The target is a YraN family protein from Adlercreutzia: MDKFTSRAFEASEMFLIRRGYEIIERTWKANDGEGPVGIIAKEDNAIVFVTVKSRKAKDKGFPESTATREELEAFAIDWLSSNETECVDCPVRFDVIALILVSPDRAMIRHHINAISAGCDIDSEEE

The starting design is a 69-residue minibinder: MSLVEAVEELLRRLKDRDPEVYEFYRERFEKNRGNKKKRARRRVLRFMAMVLARRLGENPSRYANLPAQ

This is the structural model for those sequences.
């Protein structure tokens, strides 16, 4: 993974920390940035699976996530099966952080909260 | 009804509608039944029940508070 891409993940972690999230796992380090989820975080009592997408400043607009619902749900099930230290009945959420990396020290960031609903939403038909 | 029973029923309903998605969740359901970490086992069952319910057009909250077994 190149330095440009690793900086995208590091910037996403700092963005979340500044907003009161606790970083549970930096999955991007284990899978070289290739998985559908790059960061697992906690906000209040929710477990948040975060997909990180980045592009260079030369491109127009923010990148879009290509992760499917099925990929995210599979990841979440596998992770939840292996980890017992978190809240048993915590809601699960899938977020996207999209970045435009303007320079080594500057990024434009958008955070899409609950970008792909898990089956945990009680009002799933309200779209 | 228990989360185990709920997931079993939801999987039966999914099998005819989408065999590939059925096999994906069935395999993980069976793996989870052998998980000795009780809190993780319950958390996975709850998540699976709610995800499967949503895929079948049911209200996922119906399954949020069921006992694991």
């Amino acid at each position: 993974m190149d330095k440009f891409t690793s900086r995208a993940f590091e910037a996403s972690e700092m963005f979340l920390i500044r907003r009161g999230y606790e970083i549970i796992e930096r999955t991007w380090k284990a899978n070289d940035g290739e998985g559908p989820v790059g960061i697992i975080a906690k906000e209040d009592n929710a477990i948040v699976f975060v997909t990180v997408k980045s592009r260079k400043a030369k491109d127009k607009g923010f990148p879009e996530s290509t992760a499917t619902r099925e990929e995210l749900e599979a990841f979440a099930i596998d992770w939840l099966s292996s980890n017992e230290t978190e809240c048993v009945d915590c809601p699960v959420r899938f977020d996207v952080i999209a970045l435009i990396l303007v320079s080594p020290d500057r990024a434009m960031i958008r955070h899409h909260i609950n970008a792909i609903s898990a089956g945990c939403d009680i009002d799933s038909e309200e779209e | 009804m228990s989360l185990v029973e709920a997931v079993e029923e939801l999987l039966r309903r999914l099998k005819d509608r989408d065999p590939e998605v059925y096999e994906f969740y069935r395999e993980r359901f069976e793996k989870n039944r052998g998980n000795k970490k009780k809190r993780a086992r319950r958390r996975v069952l709850r998540f699976m029940a709610m995800v499967l319910a949503r895929r079948l057009g049911e209200n996922p909250s119906r399954y949020a508070n069921l006992p694991a077994q």

The site centres on a target helix bearing acidic E70 and E73, hydrophobic I77 and L80, and polar S81. A loop containing E84, V88 and D89 follows, leading to V92 and F94 on a strand. The binder meets this surface mainly with helices 2 and 3.

All structures and binding effects here come from computation rather than experiment. Each candidate makes substitutions in the template, the best binder so far, and is compared with it.

Problem: What follows from Y to H at position 25 in helix 2, with V to E at position 51 in helix 3?

Solution: The candidate ranks about the same, and the template stays. H25 keeps the hydrogen bond to target E73 but loses contact with target I77. E51 forms a salt bridge with target R69, yet puts negative charge beside target E73, where valine rested. Gains and costs may cancel.

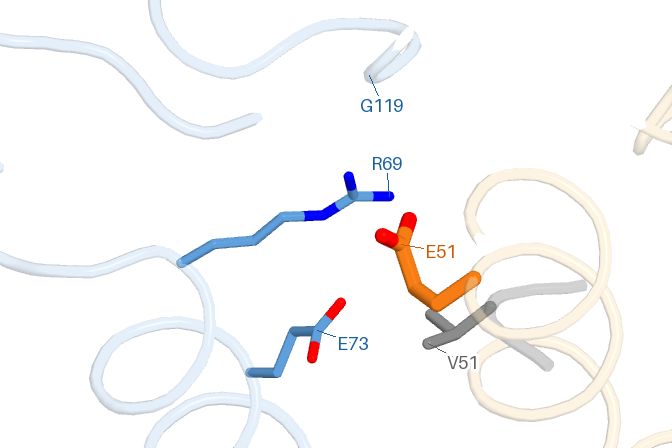
V to E at position 51 is shown near target R69 and E73, with the old side chain gray, the new one orange and target residues blue. Only one of the repeated predictions is pictured each time, with dashes for its possible hydrogen bonds; the discussion ignores those that don't recur across predictions.

Problem: How does the binder fare with R to Y at position 42 in helix 3 and P to N at loop position 60?

Solution: It ranks far higher and becomes the template. Position 42 trades a salt bridge with target D89 for packing against target V88, a nonpolar surface suited to a ring. Binder R43 gains a backbone hydrogen bond at target C90 and loses one at target N83. Position 60 has no steady contact either way, so Y42 is the likelier cause, though it is not tested alone.

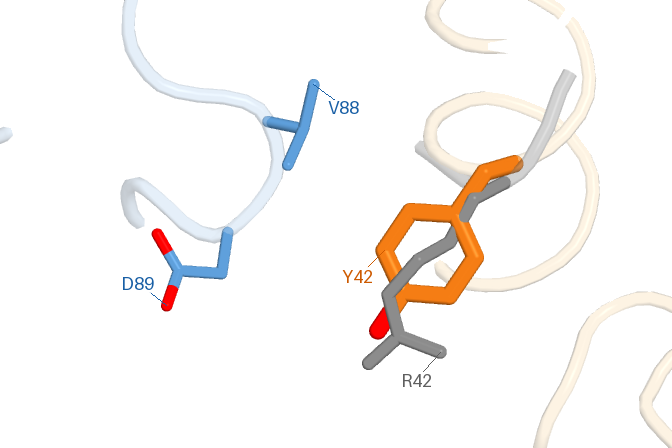
R to Y at position 42 is shown with target V88 and D89.

Problem: What is the effect of A to H at position 40 and V to F at position 51, both in helix 3?

Solution: The candidate is predicted to bind more weakly. H40 adds a hydrogen bond to the backbone of target S81, and F51 reaches past target E73 to A76 and I77. However, the binder shifts, and its helix 2 loses contacts with target E70, E73 and A74. The added bulk may disturb the wider fit.

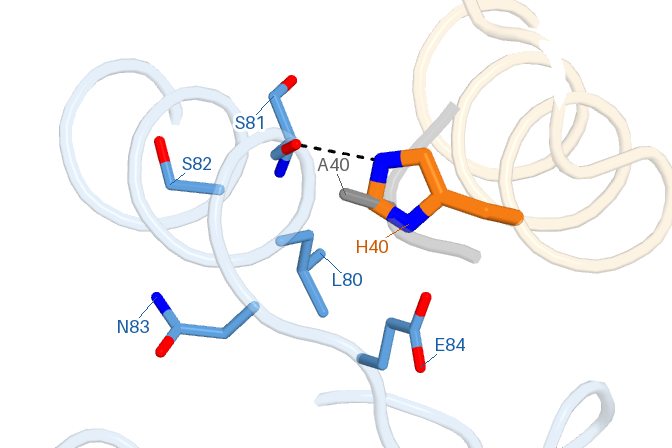
A to H at position 40 appears beside target L80 through E84.

Problem: Where does a candidate rank with F to A at position 24, R to K at 28, R to W at 43 and R to E at 54?

Solution: It ranks about level and is not kept. A24 loses target E70, K28 preserves the salt bridge with target D78, and E54 removes a positive charge near target R69. W43 retains hydrogen bonds to the target backbone at V88 and C90 and adds packing with target I47 and W79, while binder Y42 loses target V88. These changes plausibly offset one another.

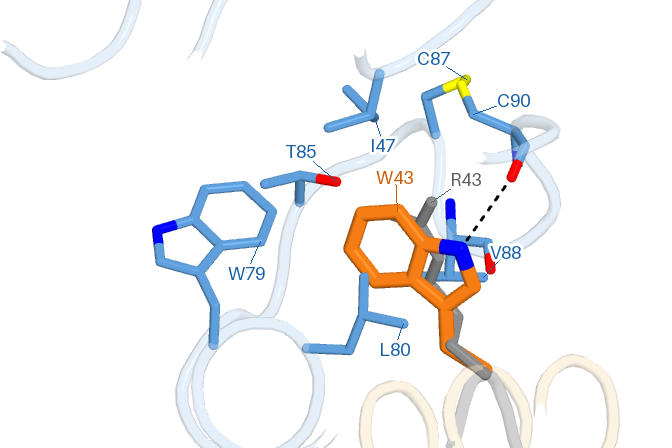
R to W at position 43 is drawn with target I47, W79, L80, V88 and C90.

Problem: What happens with A to V at position 40 and F to L at position 47?

Solution: Predicted binding is far weaker. Binder F47 spans target E73, A76, I77, L80, V92 and F94, whereas leucine reaches only I77. Position 40 moves from target S81 to V88. Losing the broad aromatic ring probably matters most, although the substitutions are not separated.

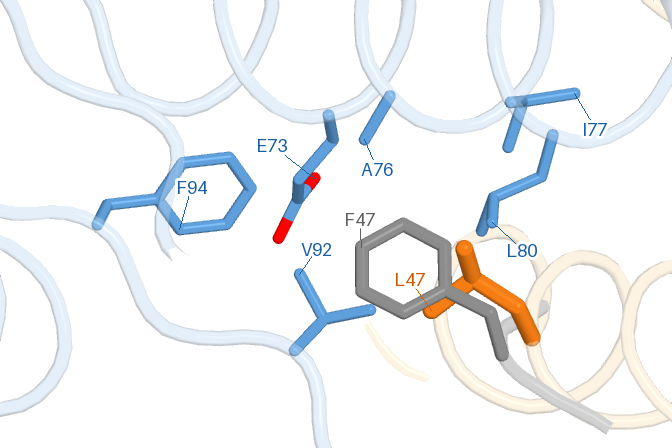
F to L at position 47 is shown among target A76, I77, L80, V92 and F94.

Problem: How do Y to L at position 42 and V to R at position 44 affect the ranking?

Solution: The candidate ranks lower. L42 loses the tyrosine's contact with target V88. R44 replaces a compact side chain against target L80 and S81 with a long, charged one that hydrogen-bonds to the target backbone at L80 and N83. The binder repositions and its Y25 loses the bond to target E73, suggesting that arginine fits only at a cost elsewhere.

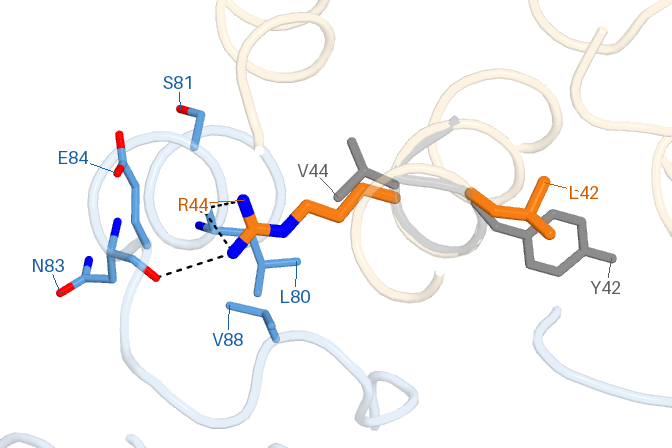
V to R at position 44 and Y to L at 42 appear near target L80, N83 and V88, with the old binder overlaid on the new pose.

Problem: What comes of N to S at position 35 and K to S at 37, both in a loop, plus R to K at 39 and R to E at 54?

Solution: This candidate ranks far lower. The short serines lose the contacts with target S81 and E84. K39 touches target V88 but lacks arginine's hydrogen bonds to the target backbone at T85 and E86. A new salt bridge from E54 to target R69 apparently cannot compensate for these losses.

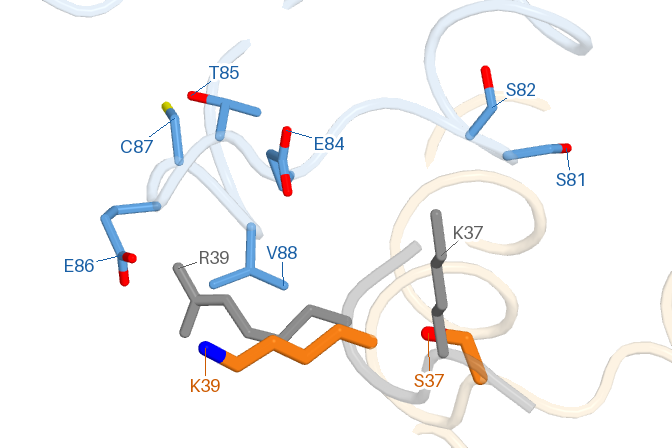
R to K at position 39 and K to S at 37 are shown along target S81 through V88.

Problem: What do V to I at position 21 in helix 2 and R to M at position 39 in helix 3 do?

Solution: The binder is predicted to bind more weakly. I21 makes fuller contact with target E70. M39 still packs against target V88, but its side chain cannot donate hydrogen bonds to target T85 and E86. Together with the lysine variant, this suggests that arginine's guanidinium group matters at 39.

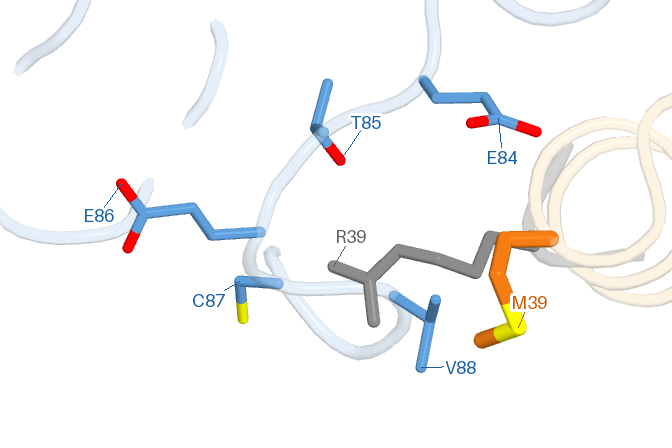
R to M at position 39 appears with target T85, E86 and V88.

Problem: How does a candidate with R to L at position 28 and R to H at position 46 compare?

Solution: Its rank is essentially unchanged, so the template remains. L28 keeps contact with target A74 but gives up target I77 and the salt bridge to target D78. H46 loses only a glancing contact with target D89. The salt bridge seems dispensable, perhaps because water competes for those charges.

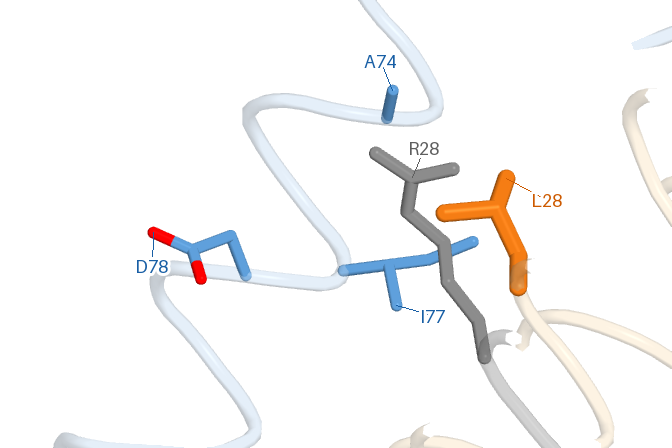
R to L at position 28 is drawn beside target A74, I77 and D78.

Problem: What results from R to Q at position 43 and M to I at position 48, both in helix 3?

Solution: The two designs rank about equally, and the template is retained. Q43 loses arginine's bonds to the target backbone, but still packs against target L80 and V88 and hydrogen-bonds to target T85. I48 touches target I77 as methionine does. The preserved packing may explain the tolerance.

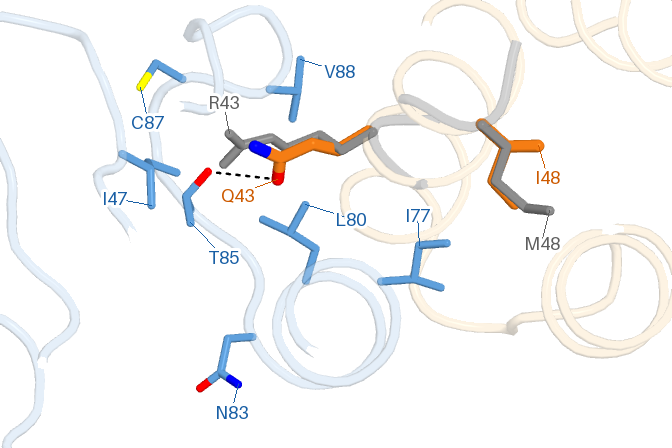
R to Q at position 43 and M to I at 48 are shown with target I77, L80, T85 and V88.

Problem: What happens with E to G at position 20, F to M at 24, N to L at 35 and N to P at 60?

Solution: The candidate is predicted to bind more tightly, and all four substitutions enter the template. Flexible M24 keeps target E70 and adds target A74. L35 packs against target S81 in place of a backbone hydrogen bond. Loop positions 20 and 60 have no steady target contact, though glycine and proline could affect the binder's shape. No single substitution can take the credit.

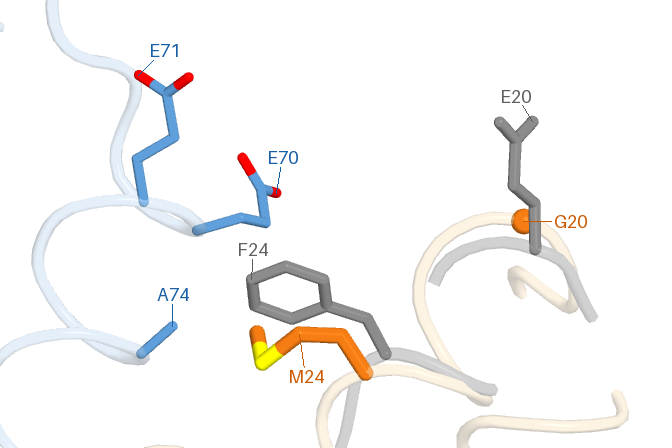
F to M at position 24 and E to G at 20 appear with target E70, E71 and A74.

Problem: How does the binder fare with V to I at position 21, Y to I at 42, R to H at 46 and R to E at 55?

Solution: It ranks far lower. Binder R55 forms a salt bridge with target E70, whereas E55 brings negative charge close to target E70 and E73, probably causing repulsion. I42 also loses target V88, and H46 loses target D89, whose backbone R46 hydrogen-bonds in this template. Position 21 touches target E70 either way.

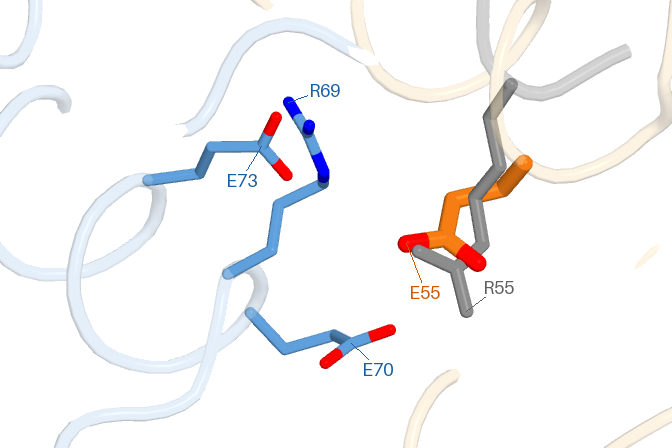
R to E at position 55 is shown near target R69, E70 and E73.

Problem: What is the effect of L to Y at position 3 in helix 1 and A to R at position 40 in helix 3?

Solution: The candidate ranks higher and becomes the template. Alanine only grazes target L80 and S81, while R40 hydrogen-bonds to the backbone of S81 and forms a salt bridge with target E84. Binder R39 also pairs with that glutamate. Position 3 makes no steady target contact, so arginine's reach and charge are the likelier explanation.

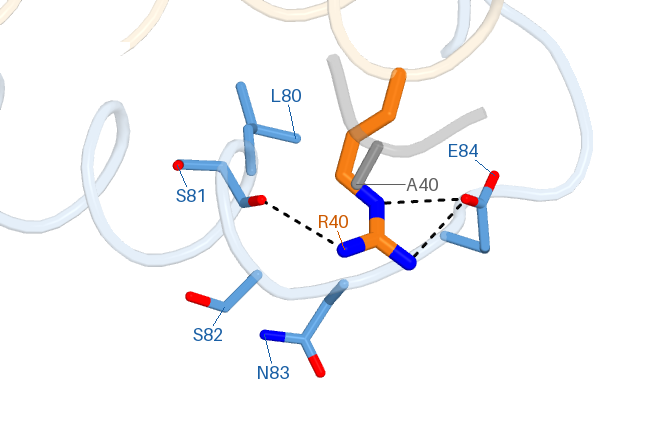
A to R at position 40 is drawn with target L80, S81 and E84.

Problem: Within helix 3, what follows from R to K at position 43, F to G at 47, M to F at 48 and R to D at 54?

Solution: Far weaker binding is predicted. G47 has no side chain to cover the target's hydrophobic patch and may loosen the helix. K43 leaves target L80, V88 and C90 for target S81 and E84, and the binder shifts. F48 still touches target I77 and D54 meets target V92, apparently without replacing what is lost.

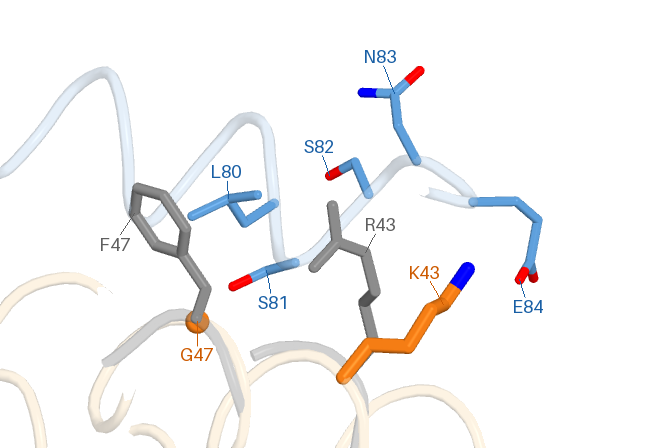
R to K at position 43 and F to G at 47 appear with target L80 through E84, the old binder superimposed on the new pose.

Problem: Where does a candidate rank with N to Y at position 32 in helix 2 and A to Y at loop position 64?

Solution: It ranks lower. Y32 exchanges a hydrogen bond to target S81 for one to target D78 and packs against target I77, D78 and S81. Position 64 makes no steady contact. Meanwhile, binder R39 loses its bonds to target E84 and T85, which may outweigh the added packing.

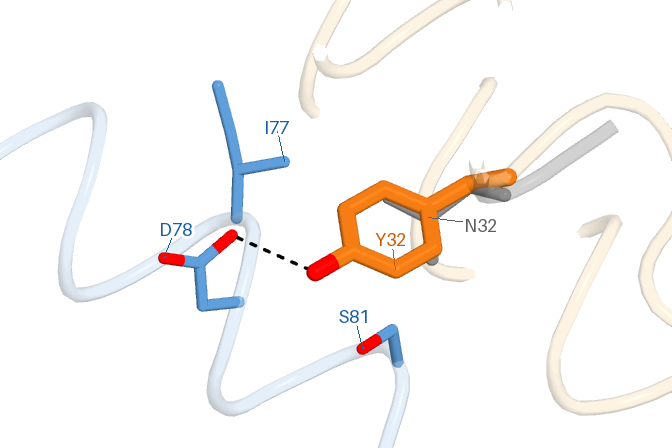
N to Y at position 32 is shown beside target I77, D78 and S81.

Problem: What do K to R at position 15 and D to R at position 16, both in helix 1, do?

Solution: Predicted binding stays about the same, and neither is carried forward. These positions have no steady target contact before or after, which probably explains why even a charge reversal matters little.

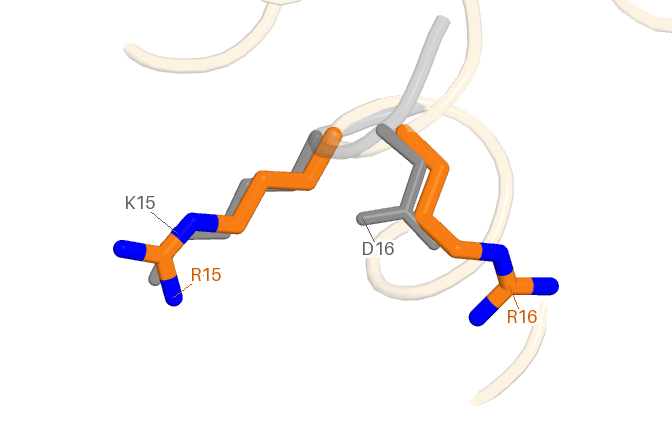
K to R at position 15 and D to R at 16 are shown with no target residue near enough to draw.

Problem: What comes of R to V at position 28 and R to D at position 43?

Solution: The candidate ranks far lower. Its placement on the target is too uncertain to read new contacts. In the template, R28 pairs with target D78, and R43 packs against target L80 and V88 while bonding to the loop's backbone. Since leucine is tolerated at 28 in an earlier candidate, suspicion falls on aspartate, which is short and negative beside an acidic loop.

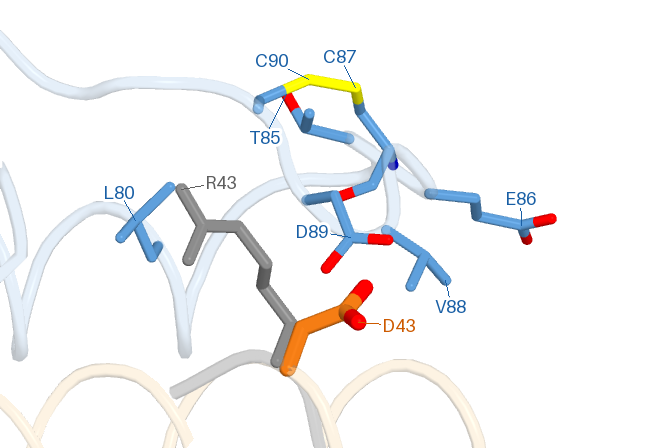
R to D at position 43 is drawn with target L80 and T85 through C90.

Problem: How do F to P at position 47 and R to K at position 54 affect the binder?

Solution: It is predicted to bind far more weakly, and no reliable arrangement of the complex emerges. Proline removes the ring that covers target A76, I77, L80, V92 and F94, and probably disrupts helix 3. Lysine keeps the charge of R54, which lies near target R69, and seems the milder change.

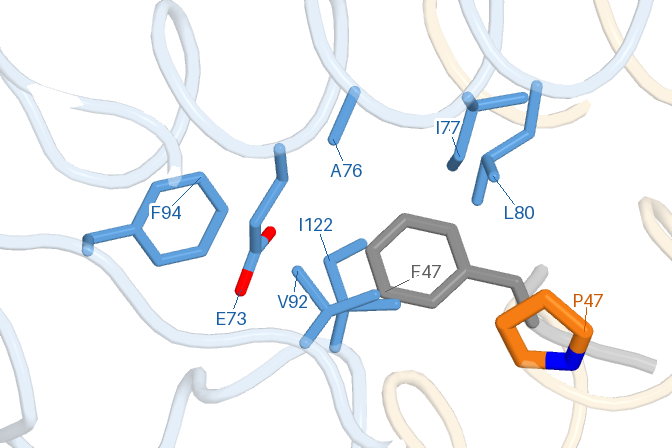
F to P at position 47 appears among target A76, I77, L80, V92 and F94.

The best design overall is the template formed by adding Y3 and R40. It also carries G20, M24, L35 and Y42, has its original proline back at 60, and ranks far higher than the start.

Its sequence is: MSYVEAVEELLRRLKDRDPGVYEMYRERFEKNRGLKKKRRRYRVLRFMAMVLARRLGENPSRYANLPAQ

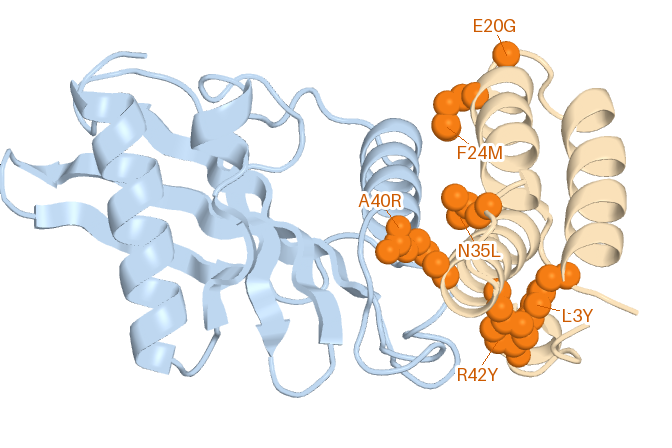
The whole final complex is shown with the target pale blue, the binder pale orange and side chains that differ from the start as orange spheres.

The predictions favor a binder whose helix 3 lays a broad aromatic side chain, F47, over target A76, I77, L80, V92 and F94, flanked by compact V44 and V51. Along the target loop from E84 to C90, they favor arginines at binder positions 39 and 40 for salt bridges and backbone hydrogen bonds, and tyrosine at 42 against target V88. Position 43 appears to need both packing and hydrogen bonding: candidates with tryptophan or glutamine match those with arginine, while those with lysine or aspartate rank far lower, always alongside other substitutions. Near target E70, positive R55 and flexible M24 seem well suited, whereas positions 15, 16 and 28 appear more forgiving.

The predictions disfavor shrinking F47, putting glycine or proline there, replacing R39, and placing acids at 43 or 55. Extra bulk at 32, 44 or 51 also warrants caution, since its new contacts come with the loss of established ones.